# Side-chain swaps in a nanobody against a DUF2284 protein

The target was a DUF2284 domain-containing protein from Bacillota.

Target sequence: MTRANIEKKITEYPIFEYAFFDPAEINFYEAVRTICKLECPQYGNSWSCPPAVGTLEECKERCLGYDHAFIFSTISEVSDILNMDEMLATHCEHIEIVEAIKADVFGQHEDKLILTAESCAICEECGYPDEACKHRDKMYPCVESHAISVTDICEKHQLSFLNGYNVITWFGMIFFNNHQGAHAV

Starting nanobody, numbered sequentially along the chain: EVQLLESGGGEVQPGGSLRLSCAASGFTISGYLMSWYRQAPGKQREWVSTINSKGDTGYAESVKGRFTISRDNAKNTLYLQMSSLRAEDTAVYYCATYLRLGGRVYDLEPEYWGQGTLVTVKP

Predicted structure:
């Protein structure tokens, strides 16, 4: 599948903005991992969060093992950005879009890495570290668990990070390769 | 209107100390993650320290053990106590925050920034 065909297919989904770029452009920041430790309620309690996802260096090596990166955003208007029920509903909508893009656009990419917004919420209580993850095919670490700055990428690729006071913006990232090496993207 | 106003910068000798202040208005700092960043001439802005709503703190490795972040909720003011200052600490220091909630991991570009206060450590 060519880059042009991938772009045509992604425009069929309700995403707001997107970009394709070389993973080598990504800067990996100690600050992002420290803030993740301070703010992520699932830190140390989920397969989708540090330390389960690995050290900063391990996450960096994982990301840089791919030829291409794809970032996209979704937006939702809410009545109150501090309303947890509305925020969770918009997050569920975002994850449905991630799943659709994964299956319909990147379904033929056998080796891919998907990072999304927030920690995994499939299980009511994650089995980490005592039990292996039962949902590996749908467990997506958050972008920040991999020490990636979404705003840094947004600046480089002229994507909007904040889209209004009562607008929630969610991000997803997909790292992928070509079956034929670097020729198709 | 949200405002962050830094003060307390100045010139110091190596090994000296300074205390930076950030007076906040338009919101209550105790409910939000508050950070210090710095930018040296010709360099990218870098994270220095963060304090979250629960009072937990984090520091960049370059300042750990020398700098202390704190806040005074009654004065709605964030502080950075700097000690054992070095030439490489010379920078404009910024107070910053996100006002988005939900326990999210924040990024290198907070939503709101102060004007900055200059700290110069003499050679």
């Amino acid at each position: 599948m060519t880059r042009a065909n991938i772009e045509k297919k992604i425009t069929e989904y309700p995403i707001f903005e997107y970009a394709f770029f070389d993973p080598a452009e990504i800067n990996f920041y100690e600050a992002v991992r420290t803030i993740c430790k301070l703010e992520c309620p699932q830190y140390g309690n989920s397969w989708s969060c540090p330390p389960a996802v690995g050290t900063l260096e391990e996450c960096k090596e994982r990301c840089l093992g791919y030829d291409h990166a794809f970032i996209f955003s979704t937006i939702s208007e809410v009545s109150d950005i501090l309303n947890m029920d509305e925020m969770l509903a918009t997050h569920c909508e975002h994850i449905e879009i991630v799943e659709a893009i994964k299956a319909d656009v990147f379904g033929q990419h056998e080796d891919k890495l998907i990072l999304t917004a927030e920690s995994c919420a499939i299980c009511e209580e994650c089995g980490y570290p005592d039990e292996a993850c039962k949902h590996r095919d749908k467990m997506y670490p958050c972008v920040e668990s991999h020490a990636i700055s979404v705003t840094d990428i947004c600046e480089k690729h002229q994507l909007s990070f904040l889209n209004g006071y009562n607008v929630i913006t969610w991000f997803g990232m997909i790292f992928f390769n070509n079956h034929q090496g670097a020729h198709a993207v | 209107e949200v405002q962050l106003l830094e003060s307390g910068g100045g010139e110091v000798q190596p090994g000296g100390s300074l205390r930076l202040s950030c007076a906040a208005s338009g919101f209550t700092i105790s409910g939000y993650l508050m950070s210090w960043y710095r930018q040296a001439p010709g360099k990218q802005r870098e994270w220095v320290s963060t304090i979250n709503s629960k009072g937990d703190t984090g520091y960049a490795e370059s300042v750990k053990g020398r700098f202390t972040i704190s806040r005074d909720n009654a004065k709605n003011t964030l502080y950075l106590q700097m000690s054992s200052l070095r030439a490489e600490d010379t920078a404009v220091y910024y107070c910053a925050t996100y006002l988005r909630l939900g326990g999210r991991v924040y990024d290198l570009e907070p939503e709101y920034w102060g004007q900055g206060t200059l700290v110069t450590v003499k050679p």

All structures and outcomes here were computed, and none has been tested experimentally.

## Trial 1: Asp56Tyr

Asp56Tyr, in CDR2, was predicted to be deleterious. The aspartate had only grazed target Leu38, and with tyrosine the nanobody could not be placed reliably. So faint a contact did not explain the loss, and the starting design remained the running best.

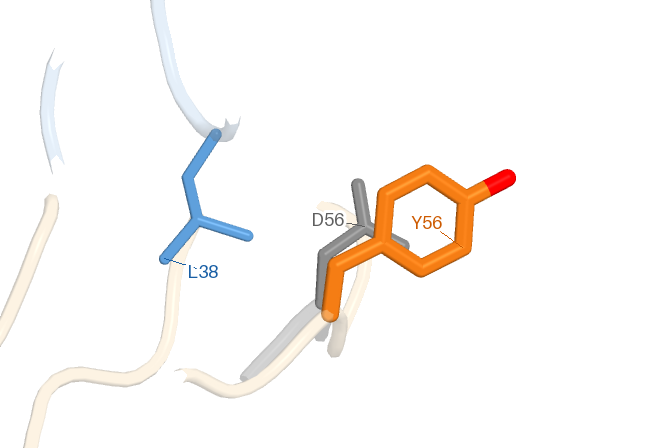
Asp56Tyr beside target Leu38, with the old side chain in gray, the new one in orange and the target in blue. Only one of the repeated predictions is pictured each time, with dashes for its possible hydrogen bonds; the discussion ignores those that don't recur across predictions.

## Trial 2: Leu33Asp and Gly58Met

With Leu33Asp in CDR1 and Gly58Met in CDR2, the modelled interaction got much weaker. Leu33 had rested against target Glu39, while Gly58 skimmed target Thr34 and Leu38. The variant's pose was uncertain. An aspartate may have repelled the glutamate, or methionine may have crowded the target helix.

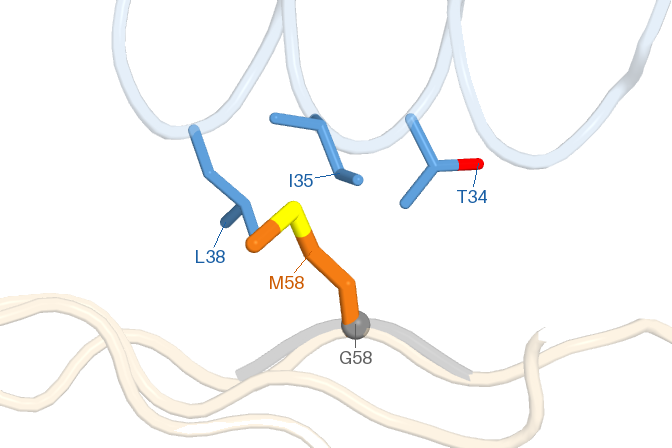
Gly58Met, overlaid on the earlier pose, with target Thr34, Ile35 and Leu38.

## Trial 3: Leu33Trp and Asp107Glu

Leu33Trp with the CDR3 swap Asp107Glu gave a far poorer predicted binder. Asp107 had hydrogen-bonded to target Ser149 and Thr151 and to the target backbone at Val150 and Thr151. No dependable pose emerged, but glutamate's extra methylene could have upset that geometry, and tryptophan could have been too large beside target Glu39.

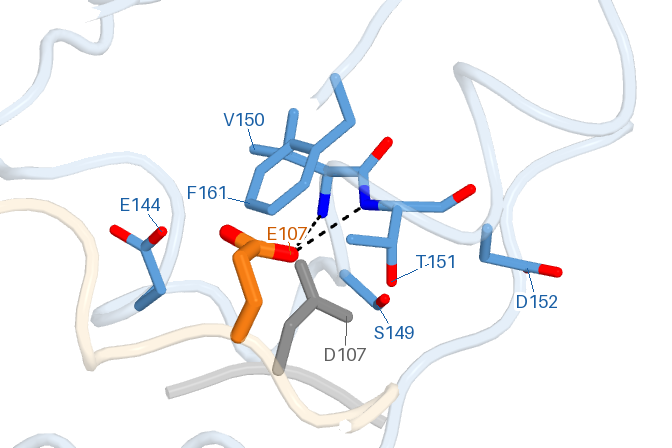
Asp107Glu among target Glu144, Ser149, Val150 and Thr151.

## Trial 4: Glu109Gly

Glu109Gly, in CDR3, was predicted to be beneficial and became the running best. The glutamate had leaned on target Thr151 but lay close to target Glu155. Glycine kept only a glancing contact with the threonine, and probably relieved the repulsion or let the loop relax. Elsewhere, Leu33 gained packing against target Ile35, while Thr50 and Leu108 lost theirs with target Leu38 and Tyr29, respectively.

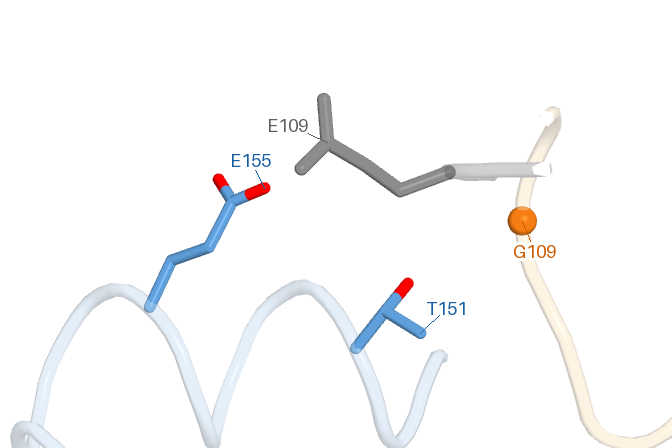
Glu109Gly next to target Thr151 and Glu155.

## Trial 5: Arg100Tyr and Asp107Ile

The CDR3 pair Arg100Tyr and Asp107Ile was predicted to be neutral and was not kept. Neither residue at position 100 engaged the target consistently. Asp107 made only marginal contacts in the running best, whereas isoleucine, in a shifted pose, met target Val32, Ile35 and Glu144. The contacts did not explain why this added packing brought no gain.

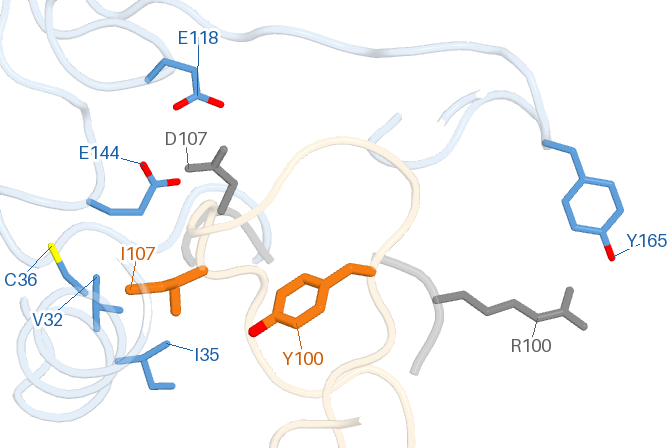
Asp107Ile and Arg100Tyr with target Val32, Ile35, Glu144 and Tyr165.

## Trial 6: Asp56Phe and Arg104Ser

The variant carrying Asp56Phe and Arg104Ser was expected to be a weaker binder. Arg104, in CDR3, had lain against target Met87 and Trp170 and hydrogen-bonded to the backbone of target Thr169. The new pose was unresolved. Serine probably lacked the reach for those contacts, though an aromatic ring at position 56 had already been unfavorable alone.

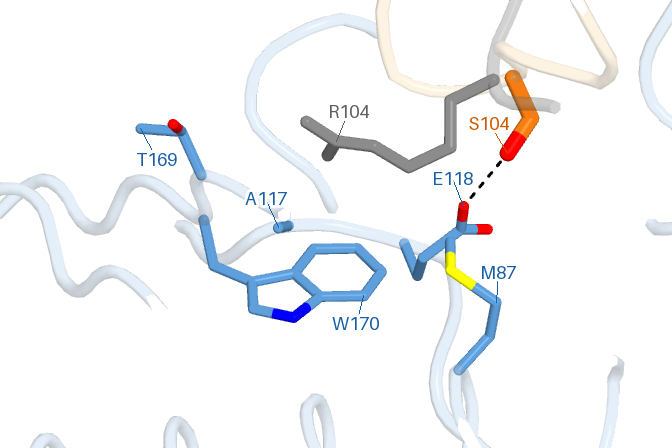
Arg104Ser near target Met87, Thr169 and Trp170.

## Trial 7: Tyr106Pro and Asp107Arg

Tyr106Pro and Asp107Arg, neighbors in CDR3, made the modelled interaction much weaker. Tyr106 had packed against target Glu39 and Glu118, and the variant found no convincing placement. Proline removed the aromatic ring and restricted the backbone, while arginine added length and reversed a charge. Either could have disturbed the loop.

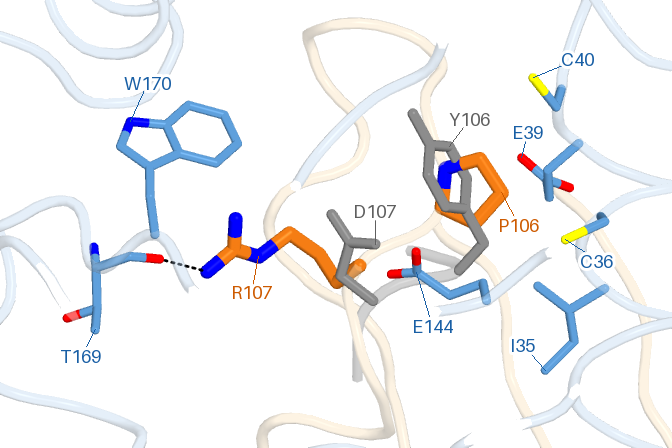
Tyr106Pro and Asp107Arg with target Ile35, Glu39, Glu144 and Trp170.

## Trial 8: Asn52Leu and Tyr98Ile

Asn52Leu in CDR2 and Tyr98Ile in CDR3 were together predicted to be strongly deleterious. Asn52 had hydrogen-bonded to target Glu39 and the backbone of target Leu38, while Tyr98 merely brushed target Ile35. A leucine side chain cannot make such bonds, a plausible cause, but the paired swap and an unreliable pose left this open.

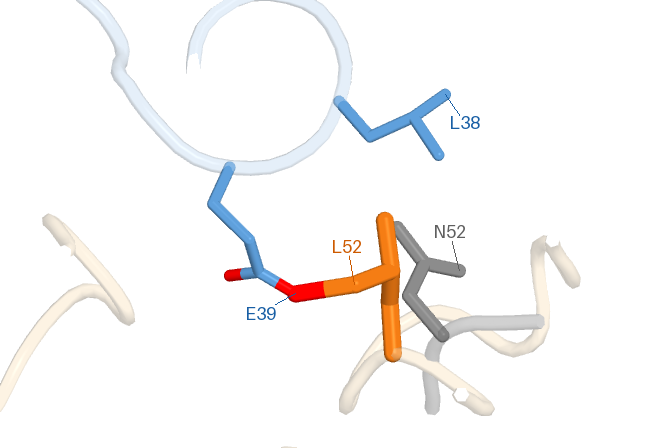
Asn52Leu beside target Leu38 and Glu39.

## Trial 9: Leu108Tyr and Gly109Glu

Leu108Tyr and Gly109Glu, in CDR3, gave a far better predicted binder, which became the running best. Leu108 had lacked a stable partner, but in a shifted pose tyrosine settled against target Val32, Ile35, Cys36 and Glu144. The restored Glu109 touched target Ser149, close to the like charge of target Asp152. Thr50 and Asn52 gained packing with target Leu38, and Tyr106 with target Phe161, although Asn52 lost its bond to target Glu39 and Arg104 left target Trp170.

This design differed from the start only by Leu108Tyr, so the gain over the start belonged to the tyrosine. Its broad ring and polar tip probably suited a hydrophobic patch with an acidic edge.

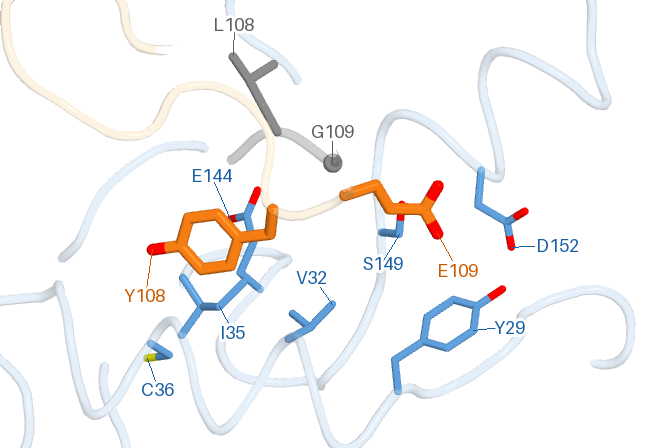
Leu108Tyr and Gly109Glu with target Val32, Ile35, Cys36, Glu144, Ser149 and Asp152.

## Trial 10: Asp56Arg and Tyr108Leu

With Asp56Arg and Tyr108Leu, the modelled interaction got far weaker. The ring that had covered target Val32, Ile35, Cys36 and Glu144 was gone, and the pose became uncertain. That fitted the previous trial, although another large residue at position 56 may have added to the cost.

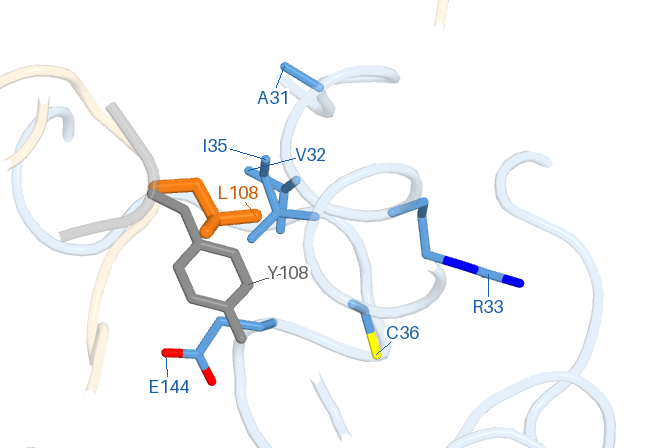
Tyr108Leu against target Val32, Ile35, Cys36 and Glu144.

## Trial 11: Tyr98Ile and Gly103Val

Tyr98Ile and Gly103Val, both in CDR3, produced a poorer predicted binder. Tyr98 by now packed against target Ile35, a contact that isoleucine lost, while position 103 traded a light touch on target Leu82 for one on target Leu162. The nanobody moved, and Tyr108 lost target Cys36. New hydrogen bonds from Asn52 and Asp107 apparently did not make up for the reduced packing.

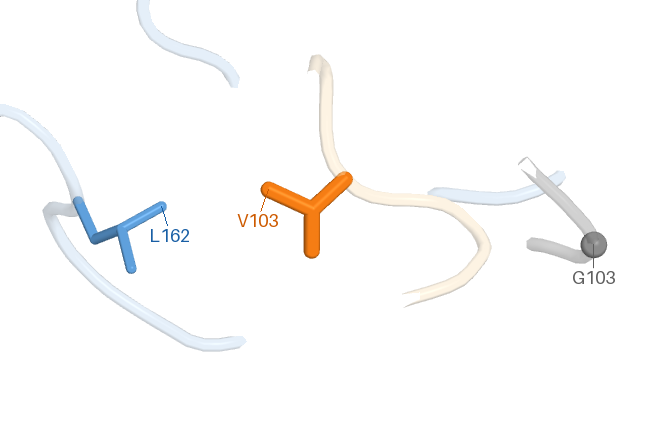
Gly103Val near target Leu162, with the earlier binder overlaid on the new pose.

## Trial 12: Leu101Ile and Tyr106Ile

The variant with Leu101Ile and Tyr106Ile in CDR3 was expected to be a stronger binder and became the running best. Leu101 had only skirted target Ile81 and Leu162, whereas Ile101 packed against the former. Ile106 gave up the tyrosine's bond to the backbone of target Thr169 and most of its contact with target Phe161 and Leu162. A better hydrophobic fit at position 101 may have outweighed those losses, but neither swap was tested alone.

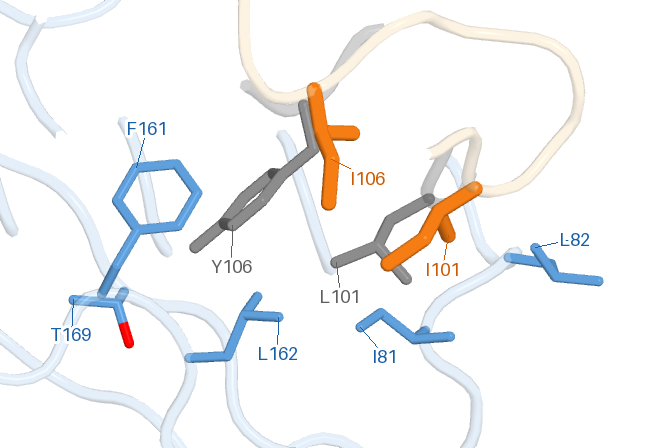
Leu101Ile and Tyr106Ile with target Ile81, Phe161, Leu162 and Thr169.

## Trial 13: Asp56Pro

Asp56Pro was predicted to be neutral, leaving the running best unchanged. Proline grazed target Leu38 as aspartate had, and Asn52 regained its bond to target Glu39. The charge at position 56 thus seemed dispensable, suggesting that bulk was the likelier problem with the earlier swaps there.

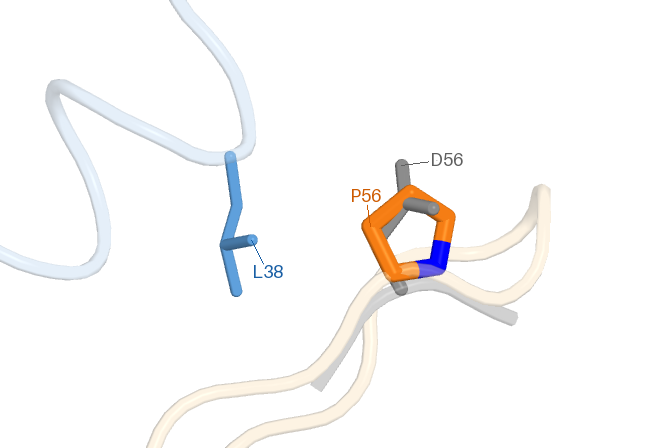
Asp56Pro beside target Leu38.

## Trial 14: Ile101Arg

Ile101Arg left the modelled interaction about as strong and was not carried forward. Arginine abandoned target Ile81, lay against target Tyr165 and hydrogen-bonded to the target backbone at Gly164 and Tyr165. The long, polar side chain seemed to have exchanged one foothold for another of similar value.

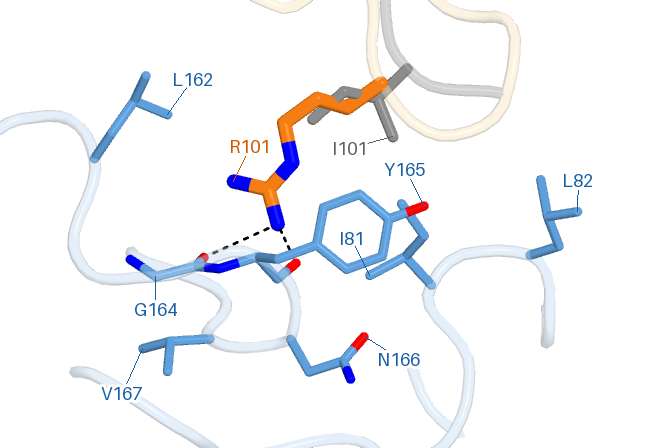
Ile101Arg with target Ile81, Gly164 and Tyr165.

## Trial 15: Tyr98Leu and Tyr108Trp

Tyr98Leu with Tyr108Trp was predicted to be highly deleterious. Leu98 lost target Ile35 as the pose moved. Trp108 kept target Val32 and Ile35 but exchanged target Cys36 and Glu144 for Tyr29, Ala31 and Ser149, and Glu109 lost its hydrogen bond to that serine. The larger ring may have displaced the loop, though every variant lacking Tyr98 had fared badly.

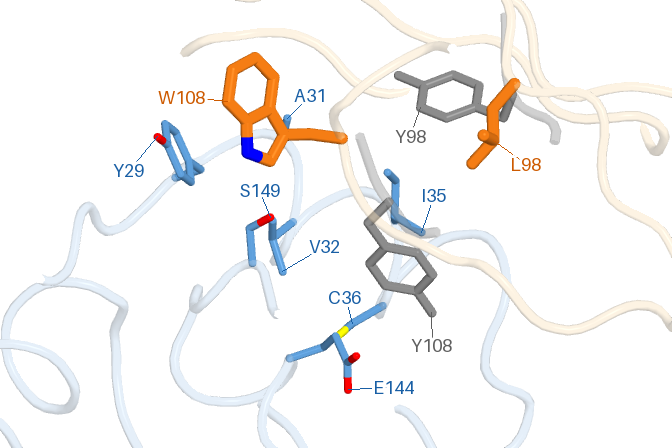
Tyr108Trp and Tyr98Leu with target Tyr29, Val32, Ile35, Cys36 and Ser149.

## Trial 16: Asp107Tyr and Glu109Thr

Asp107Tyr and Glu109Thr gave a comparable predicted binder, and the running best stood. In a shifted pose, Tyr107 lost the aspartate's bond to target Thr151 but contacted target Ala117, Val150, Phe161 and Phe171 and bonded to the target backbone at Thr169 and Phe171. Thr109 kept the bond to target Ser149 without placing a charge near target Asp152 and Glu155. These changes looked favorable, so the contacts left the outcome unexplained.

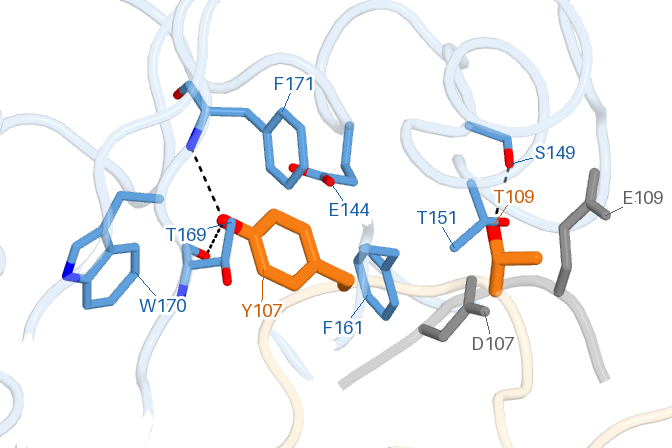
Asp107Tyr and Glu109Thr with target Ser149, Thr151, Phe161, Thr169 and Phe171.

## Trial 17: Leu99Ile and Arg104Ser

With Leu99Ile and Arg104Ser in CDR3, the nanobody was expected to be a much weaker binder. Leu99 and Arg104 had only brushed target Leu162 and Met87, respectively. Ile99 found no lasting partner, and Ser104 just reached target Thr169. The cost was probably indirect: the pose moved, and Asn52, Ile101 and Tyr108 lost their packing with target Leu38, Ile81 and Cys36, respectively.

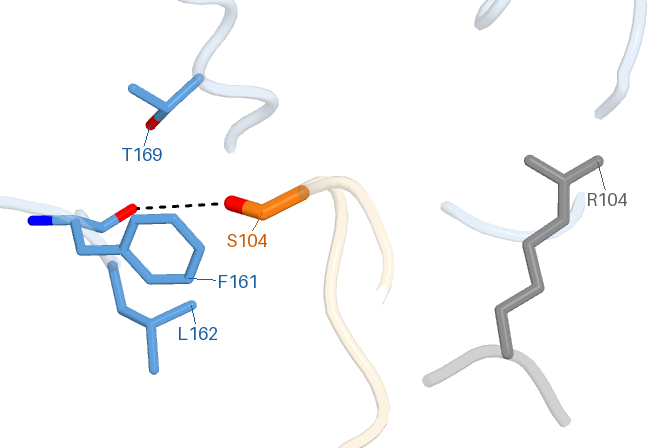
Arg104Ser near target Phe161, Leu162 and Thr169, with the earlier binder overlaid on the new pose.

## Leu101Ile, Tyr106Ile and Leu108Tyr together

The overall best came from trial 12 and differed from the start by these three swaps. It was a far better predicted binder than the start, with a confidently modelled interface.

Final sequence: EVQLLESGGGEVQPGGSLRLSCAASGFTISGYLMSWYRQAPGKQREWVSTINSKGDTGYAESVKGRFTISRDNAKNTLYLQMSSLRAEDTAVYYCATYLRIGGRVIDYEPEYWGQGTLVTVKP

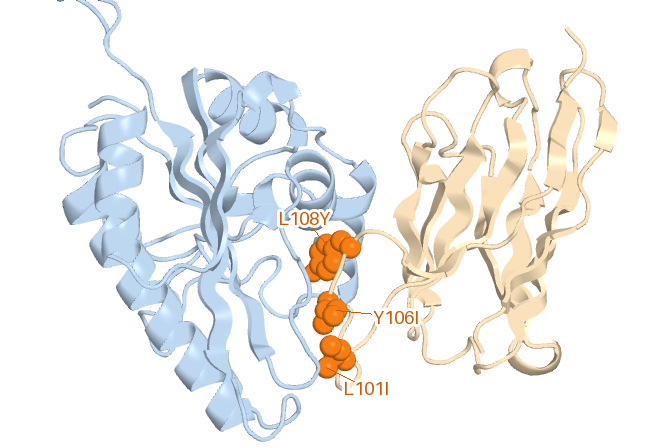
The final complex, with the target in pale blue, the binder in pale orange and the side chains changed from the start as orange spheres.

## What the predictions favored

The clearest preference was for tyrosine at binder position 108, against target Val32, Ile35, Cys36 and Glu144. The nanobody's Leu33, Trp47, Thr50 and Tyr98 added packing along the target helix from Glu30 to Glu39, and its Asn52 supplied a backbone-seeking amide at target Leu38. Position 101 accepted either isoleucine against target Ile81 or arginine reaching target Tyr165. With Tyr108 present, glutamate or threonine at 109 could bond to target Ser149, and position 107 tolerated aspartate or tyrosine.

The predictions argued against bulk at position 56. They also disfavored variants that replaced the binder's Leu33, Asn52, Tyr98, Arg104 or Tyr108, or introduced Pro106, Glu107 or Arg107, though all those warnings came from paired swaps. Extra contacts alone did not reliably help, and the favored design kept Tyr108 seated with the surrounding packing intact.